Side-chain substitutions in a minibinder against a VapC family toxin

The target was a type II toxin-antitoxin system VapC family toxin from a Rhodospirillaceae bacterium.

Target sequence: MTFIIDASVALKWYVEEEDSETARKLLQDTSRLEAPDLIIPEVTNFVWKKWRQHEFTQVQAESTVSSIMRLFETIHSSKTLSGHALNLSLTLDHPAYDCFYLACAEIRGAILVTADMKFHDKVKSSQFGDIVSSLDDLL

Starting binder, 82 residues: MISEELKEIVEYIEEFEKEFFKNETGYHFGYVILGALKRARRRAEEEGDEESVEEIEEYEERMKDLMEEAKKYLESKKEEKK

Here is the predicted structure of the unmutated complex.
Amino acid sequence: MTFIIDASVALKWYVEEEDSETARKLLQDTSRLEAPDLIIPEVTNFVWKKWRQHEFTQVQAESTVSSIMRLFETIHSSKTLSGHALNLSLTLDHPAYDCFYLACAEIRGAILVTADMKFHDKVKSSQFGDIVSSLDDLL
Amino acid sequence: MISEELKEIVEYIEEFEKEFFKNETGYHFGYVILGALKRARRRAEEEGDEESVEEIEEYEERMKDLMEEAKKYLESKKEEKK
Repeated sequence: MTFIIDASVALKWYVEEEDSETARKLLQDTSRLEAPDLIIPEVTNFVWKKWRQHEFTQVQAESTVSSIMRLFETIHSSKTLSGHALNLSLTLDHPAYDCFYLACAEIRGAILVTADMKFHDKVKSSQFGDIVSSLDDLL
Repeated sequence: MISEELKEIVEYIEEFEKEFFKNETGYHFGYVILGALKRARRRAEEEGDEESVEEIEEYEERMKDLMEEAKKYLESKKEEKK
């Protein structure tokens, strides 16, 4: 099974917060994980915030950014996704950044796993409801 | 290509030993390392690279032992705080 992972799920792997244990189950099996390359700047900004708040050391921040790349079978270029992401953004009336993740799932024939429940619920109620999942639904 | 990936993951294991397992924030990095090892092993299996599969399996066991050790350490620290 191939899953598209957004930042809301991947970041739970590195910290203890709500549903982190469930998110880590994706790491325990050998499911193929993929993401659009937008996940890279999102993770980078997250670790900078954690460092600024004194929650991460510089080494932890650097290791997080580099190690997350080893979990993904494929990281898809925004260049290849942008046309589909725009179409989804217009159809759903939703900001484009989230729609890059959904576009990736649609093109790959995969399921997007997200912890952003506002986005999840909006997509679930649309014609694209079959390609989105929450962490709770994966169990 | 497996050898370069595995070399990178081994560096993460070494950093975990030095930096991460002594506190709860760093402990969670161990799950990511294990996830990366499992995926590297799957790719080595798909390539028929039995030598790499065996080496990665040894690192998986080492990492599991390190995490168990770190968990016991963190648990004993919580009890001392009482």

All structures and effects on binding described here were inferred by computation, and none was measured.

The first round put phenylalanine in place of the binder's Tyr12, which lay against the target's Ser66 and Ser67 and hydrogen-bonded to Ser66. The predicted grip neither tightened nor loosened, and the starting design remained the incumbent. Phe12 kept only the Ser67 contact, suggesting that the hydroxyl's bonds added little.

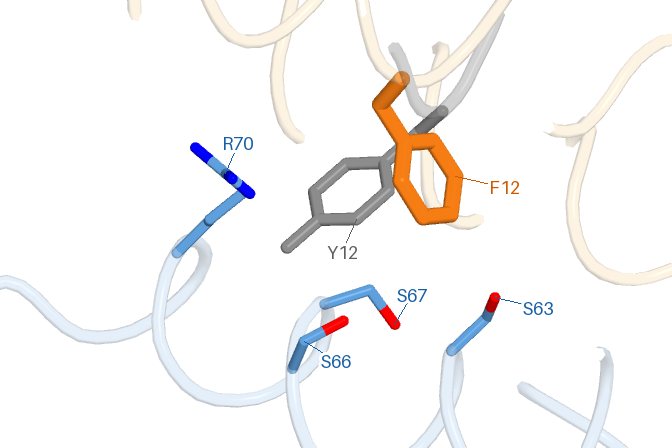
Phenylalanine in place of Tyr12 near target Ser66 and Ser67, with the old side chain gray, the new one orange and target residues blue. Only one of the repeated predictions is pictured each time, with dashes for its possible hydrogen bonds; only those that persist from model to model count as bonds in the text.

The second round put lysine in place of Phe20 and Arg39, serine in place of Ala36 and histidine in place of Arg42. Phe20 had touched target Val59, Gln60 and Ser63, and Ala36 had grazed Arg70 and Leu71. The arginines had bonded to the target backbone at Leu26, Leu27, Thr30 and Ser31, with Arg42 also pairing with Glu73. Predicted affinity decreased, and the set was dropped. Lys20 found no steady partner, while Lys39 and His42 made fewer contacts, but the loss could not be assigned to one substitution.

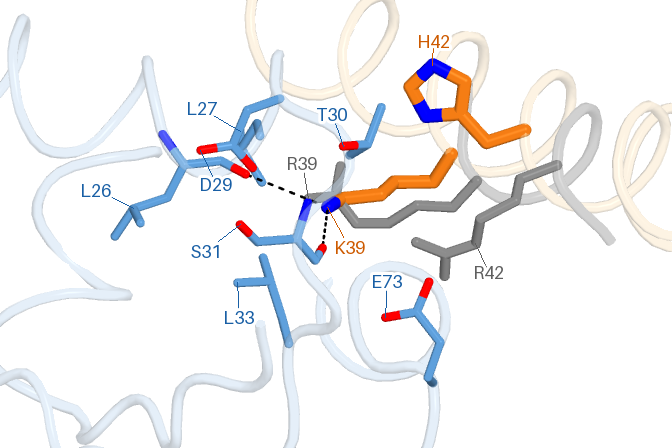
Lysine in place of Arg39 and histidine in place of Arg42, near target Leu26, Leu27, Thr30, Ser31 and Glu73.

Next came proline in place of Val32, which rested on the target's Tyr14 and Leu71 from the binder's second helix. The variant was predicted to bind more tightly and became the incumbent. Pro32 touched only Tyr14, but binder Glu15 and Glu19 now reached target Val59, and Glu19 bonded to Thr57. Proline constrains the backbone and may have adjusted how the helices sat, since its own contacts did not explain the gain.

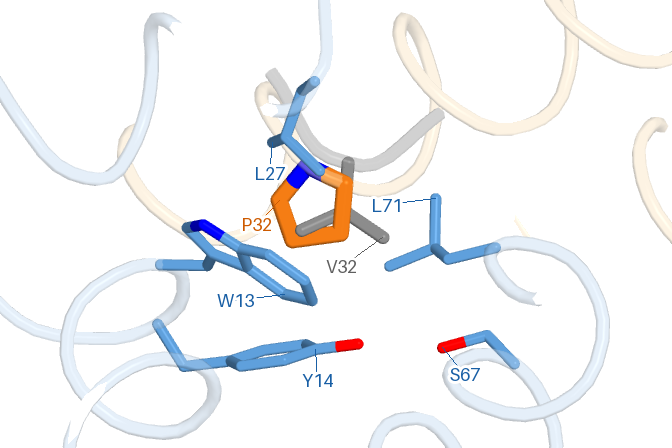
Proline in place of Val32, near target Tyr14, Leu27 and Leu71.

The fourth round put arginine in place of Glu15 and Glu19, leucine in place of Lys22 and asparagine in place of Tyr31. The first three had covered target Thr57, Val59, Gln60 and Ser63, and Tyr31 had touched Arg24. The modelled grip loosened greatly, and the incumbent stayed. The binder shifted, and of the four new residues only Asn31 held a steady contact. Disengagement of this stretch of the first helix was a plausible cause.

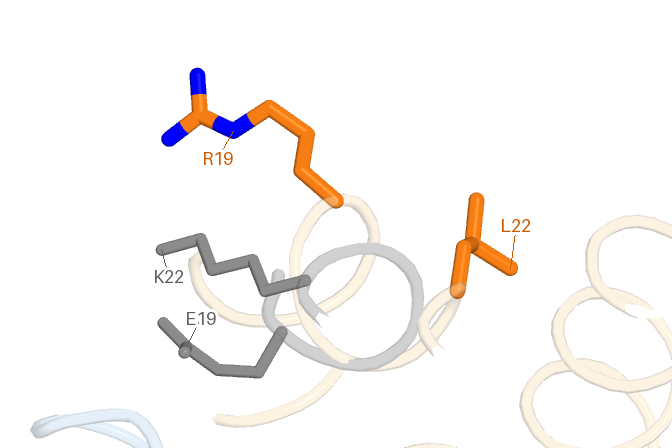
Arginine in place of Glu19 and leucine in place of Lys22, with the old binder laid onto the new pose and no target residue near enough to draw.

Valine was then tried in place of Lys22, which leaned on the target's Thr57. Computed affinity fell, so lysine was retained. Val22 scarcely reached Thr57, and binder Glu19 and His28 each lost a hydrogen bond. A short, branched side chain, less at home in a helix, may have unsettled the surrounding fit.

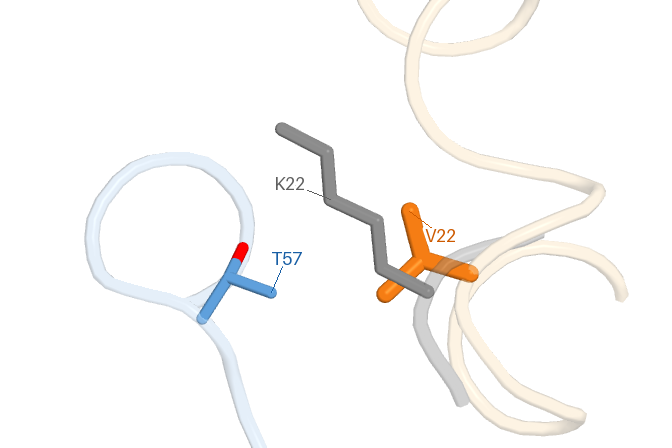
Valine in place of Lys22, beside target Thr57.

The sixth round put asparagine in place of Glu19, which hydrogen-bonded to target Thr57 and Gln60 and lay against Val59. The variant was predicted to be looser than the incumbent and was set aside. Asn19 merely brushed Val59, and binder Asn23 lost its bonds to target Glu55 and Gln60. Shorter and uncharged, asparagine apparently could not sustain this polar network.

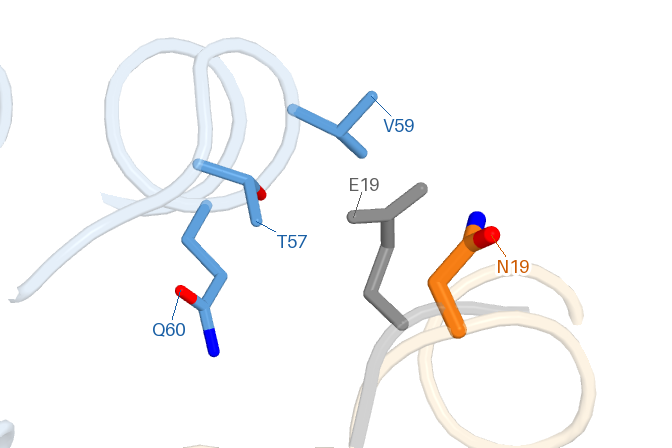
Asparagine in place of Glu19, near target Thr57, Val59 and Gln60.

The seventh round put tyrosine in place of Glu5, aspartate in place of Glu15, alanine in place of Glu19 and tryptophan in place of Phe29. On the target, Glu5 had touched Arg70, the other glutamates the patch around Val59, and Phe29 had met Tyr14, Phe56 and Gln60. The predicted grip slackened sharply, and none was kept. Tyr5 and Trp29 still found partners, but Asp15 and Ala19 hardly reached the surface. Losing Glu19 probably contributed, as it had on its own.

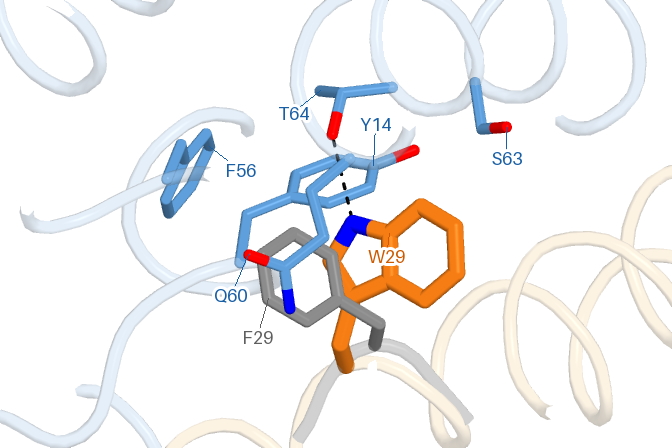
Tryptophan in place of Phe29, among target Tyr14, Phe56, Gln60 and Thr64.

Leucine was next put in place of Asn23, a binder loop residue bonded to the target's Gln60 and Glu55 backbone. Modelled affinity declined, and asparagine stayed. Leu23 only skimmed Gln60, and binder Glu19 lost its hydrogen bonds too. Positions 19 and 23 thus seemed to support each other through bonds that a hydrocarbon side chain cannot make.

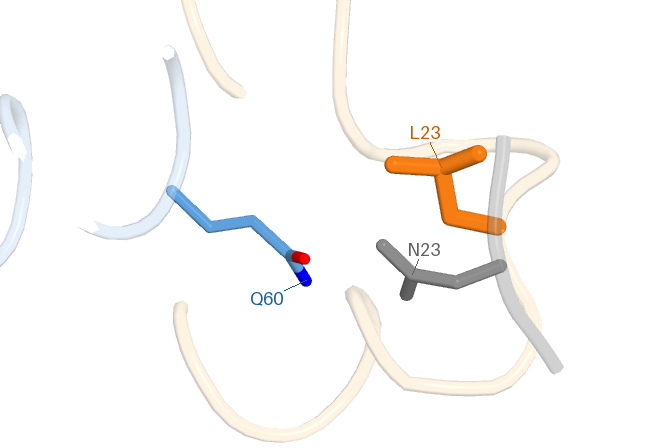
Leucine in place of Asn23 near target Gln60, with the old binder laid onto the new pose.

The ninth round put lysine in place of Tyr12, tyrosine in place of Asn23, glycine in place of Pro32 and alanine in place of Lys38. Their respective target partners had been Ser66 and Ser67, Glu55 and Gln60, Tyr14, and Gln28. The variant was expected to be far looser than the incumbent and was discarded. Its placement on the target was too uncertain for contacts to explain the result.

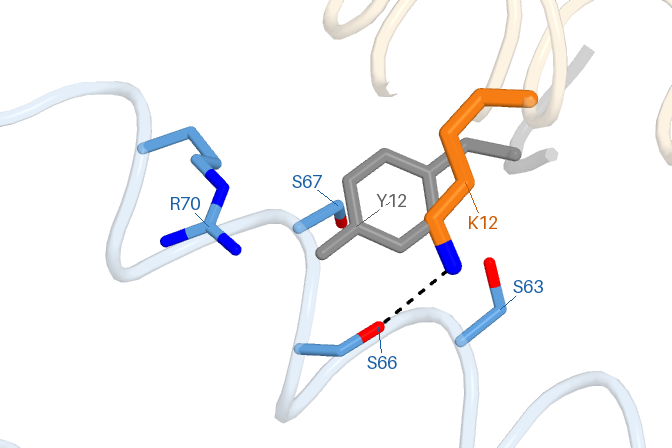
Lysine in place of Tyr12, with target Ser63, Ser66, Ser67 and Arg70.

Lysine was then put in place of Glu5, which lay against the target's Arg70. The computed grip weakened greatly, so glutamate remained. Lys5 made only glancing contact, and more distant contacts from binder Glu19 and Lys22 disappeared. Repulsion between lysine and arginine was the likely reason.

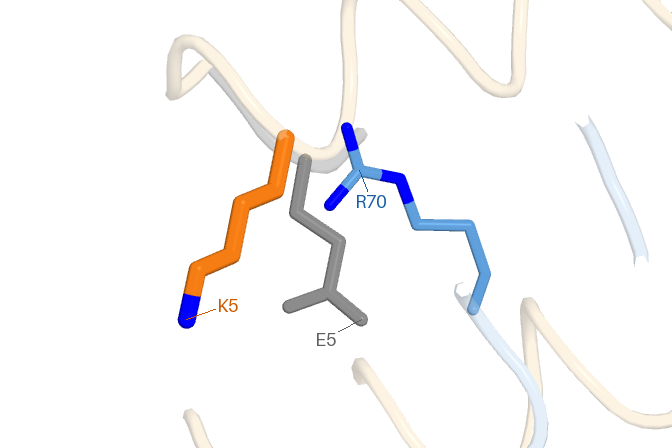
Lysine in place of Glu5, beside target Arg70.

The eleventh round put leucine in place of Glu19, the partner of target Thr57, Val59 and Gln60. Predicted affinity dropped, and the incumbent was unchanged. Leu19 still sat against Val59, but the hydrogen bonds from binder positions 19 and 23 were gone. Nonpolar contact apparently could not replace the carboxylate, any more than asparagine's amide had.

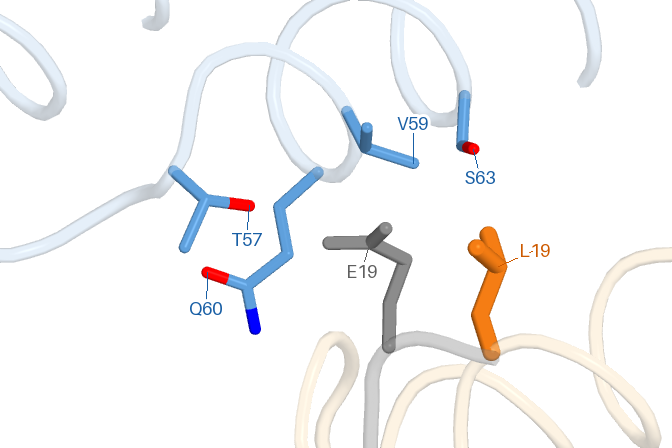
Leucine in place of Glu19, near target Thr57, Val59 and Gln60.

The twelfth round put leucine in place of Tyr12 and Lys38, tyrosine in place of His28 and phenylalanine in place of Tyr31. Tyr12 had met target Ser66 and Ser67, Lys38 had met Gln28, His28 had bonded to Glu16, and Tyr31 had touched Arg24. The variant was predicted to be tighter and took over as incumbent. Leu12 lay on Ser63 and Ser67, Tyr28 spread across Val15, Glu16 and Arg24, and Phe31 and Leu38 kept the old partners. Broader nonpolar contact may have outweighed the lost hydrogen bonds, though the credit belonged to the set.

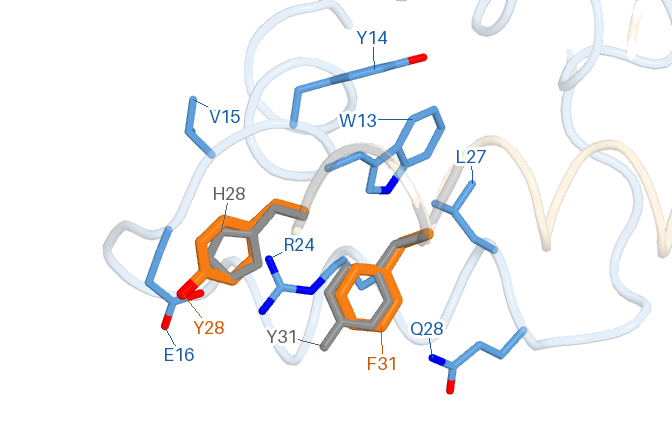
Tyrosine in place of His28 and phenylalanine in place of Tyr31, near target Val15, Glu16 and Arg24.

The thirteenth round put aspartate in place of Glu5, lysine in place of Glu15, leucine in place of Phe29 and glutamine in place of Lys82. Glu5 had touched target Arg70, Glu15 had met Val59 and Ser63, and Phe29 had met Tyr14, Phe56 and Gln60, while Lys82 had no steady partner. The modelled grip tightened, and all four were carried forward. Asp5 formed a salt bridge with Arg70, Lys15 kept Val59, Leu29 lay among Tyr14, Gln60 and Ser63, and Gln82 stayed free. The salt bridge was a plausible contributor but was not tested alone.

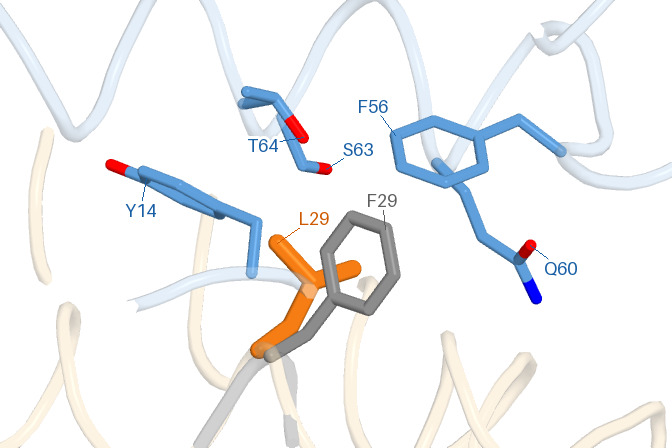
Leucine in place of Phe29, among target Tyr14, Phe56, Gln60 and Ser63.

Arginine was then put in place of Glu46, which formed a salt bridge with the target's Arg32. Computed affinity was essentially unaltered, and glutamate was kept. Arg46 paired with target Glu73 instead, so one salt bridge seemingly compensated for the other.

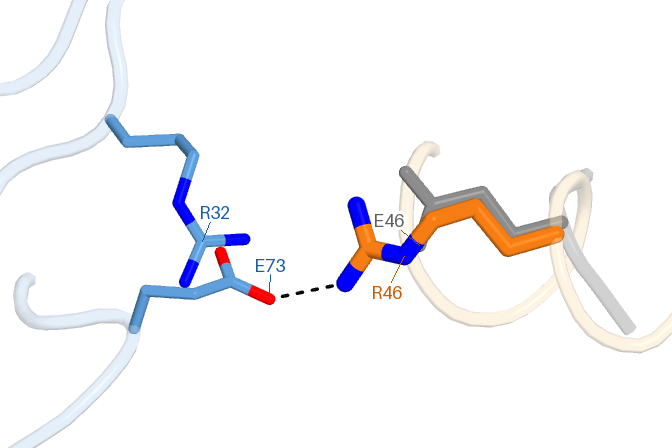
Arginine in place of Glu46, near target Arg32 and Glu73.

The fifteenth round put serine in place of Lys15, histidine in place of Glu19, glutamine in place of Phe31 and tyrosine in place of Pro32. The first two had covered the target's Val59 patch, Phe31 had touched Arg24, and Pro32 had met Tyr14 and Leu27. The variant was predicted to be much looser than the incumbent and was not adopted. No reliable binding arrangement emerged, leaving the cause open, although losing Glu19 and Pro32 was a reasonable suspicion.

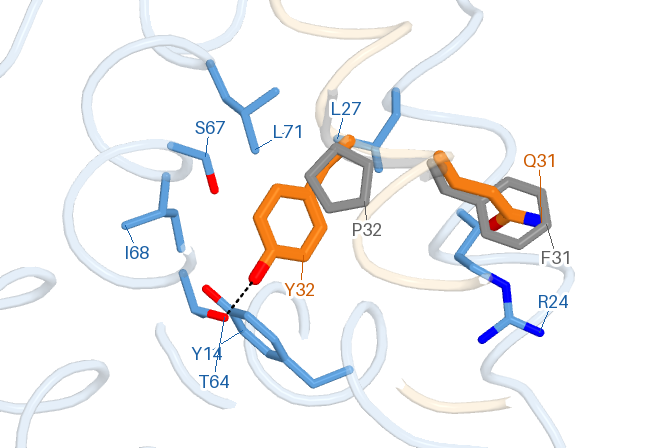
Tyrosine in place of Pro32 and glutamine in place of Phe31, with target Tyr14, Arg24, Leu27 and Leu71.

Phenylalanine was then tried in place of Arg39, which bonded to the backbone of target Leu26, Leu27 and Leu71 and touched Leu33. The predicted grip stayed about the same, and the incumbent stood. Phe39 lay against Leu27, Gln28, Asp29, Leu33 and Leu71. At this leucine-rich site, aromatic packing appeared to make up for the hydrogen bonds.

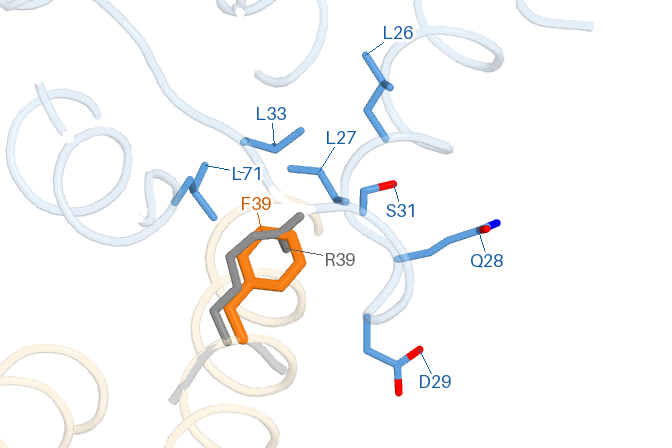
Phenylalanine in place of Arg39, among target Leu27, Gln28, Asp29, Leu33 and Leu71.

The best design was therefore that of round thirteen, which combined the substitutions of rounds three, twelve and thirteen. It was predicted, with a confidently modelled interface, to bind far better than the starting design.

Final sequence: MISEDLKEIVELIEKFEKEFFKNETGYYLGFPILGALLRARRRAEEEGDEESVEEIEEYEERMKDLMEEAKKYLESKKEEKQ

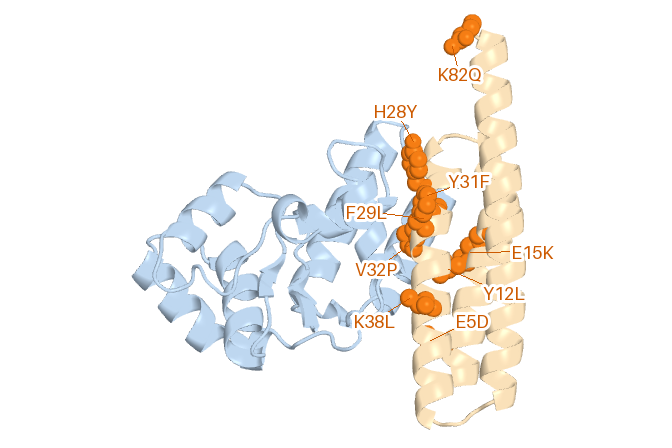
The final complex, with the target pale blue, the binder pale orange and side chains that differ from the start as orange spheres.

For this target, the predictions favored acidic residues at binder positions 5 and 8 facing target Arg70, and Glu19 with Asn23 to bond to the target's Glu55, Thr57 and Gln60. Along the second helix they favored proline at 32, beside target Tyr14. Largely nonpolar side chains at binder positions 12, 28, 29, 31 and 38 also fared well, though those in the final design were tested only in groups. Binder position 39 accepted arginine or phenylalanine, and 46 accepted either charge. The predictions argued against lysine at 5, valine at 22, and giving up the hydrogen-bonding side chains of Glu19 or Asn23.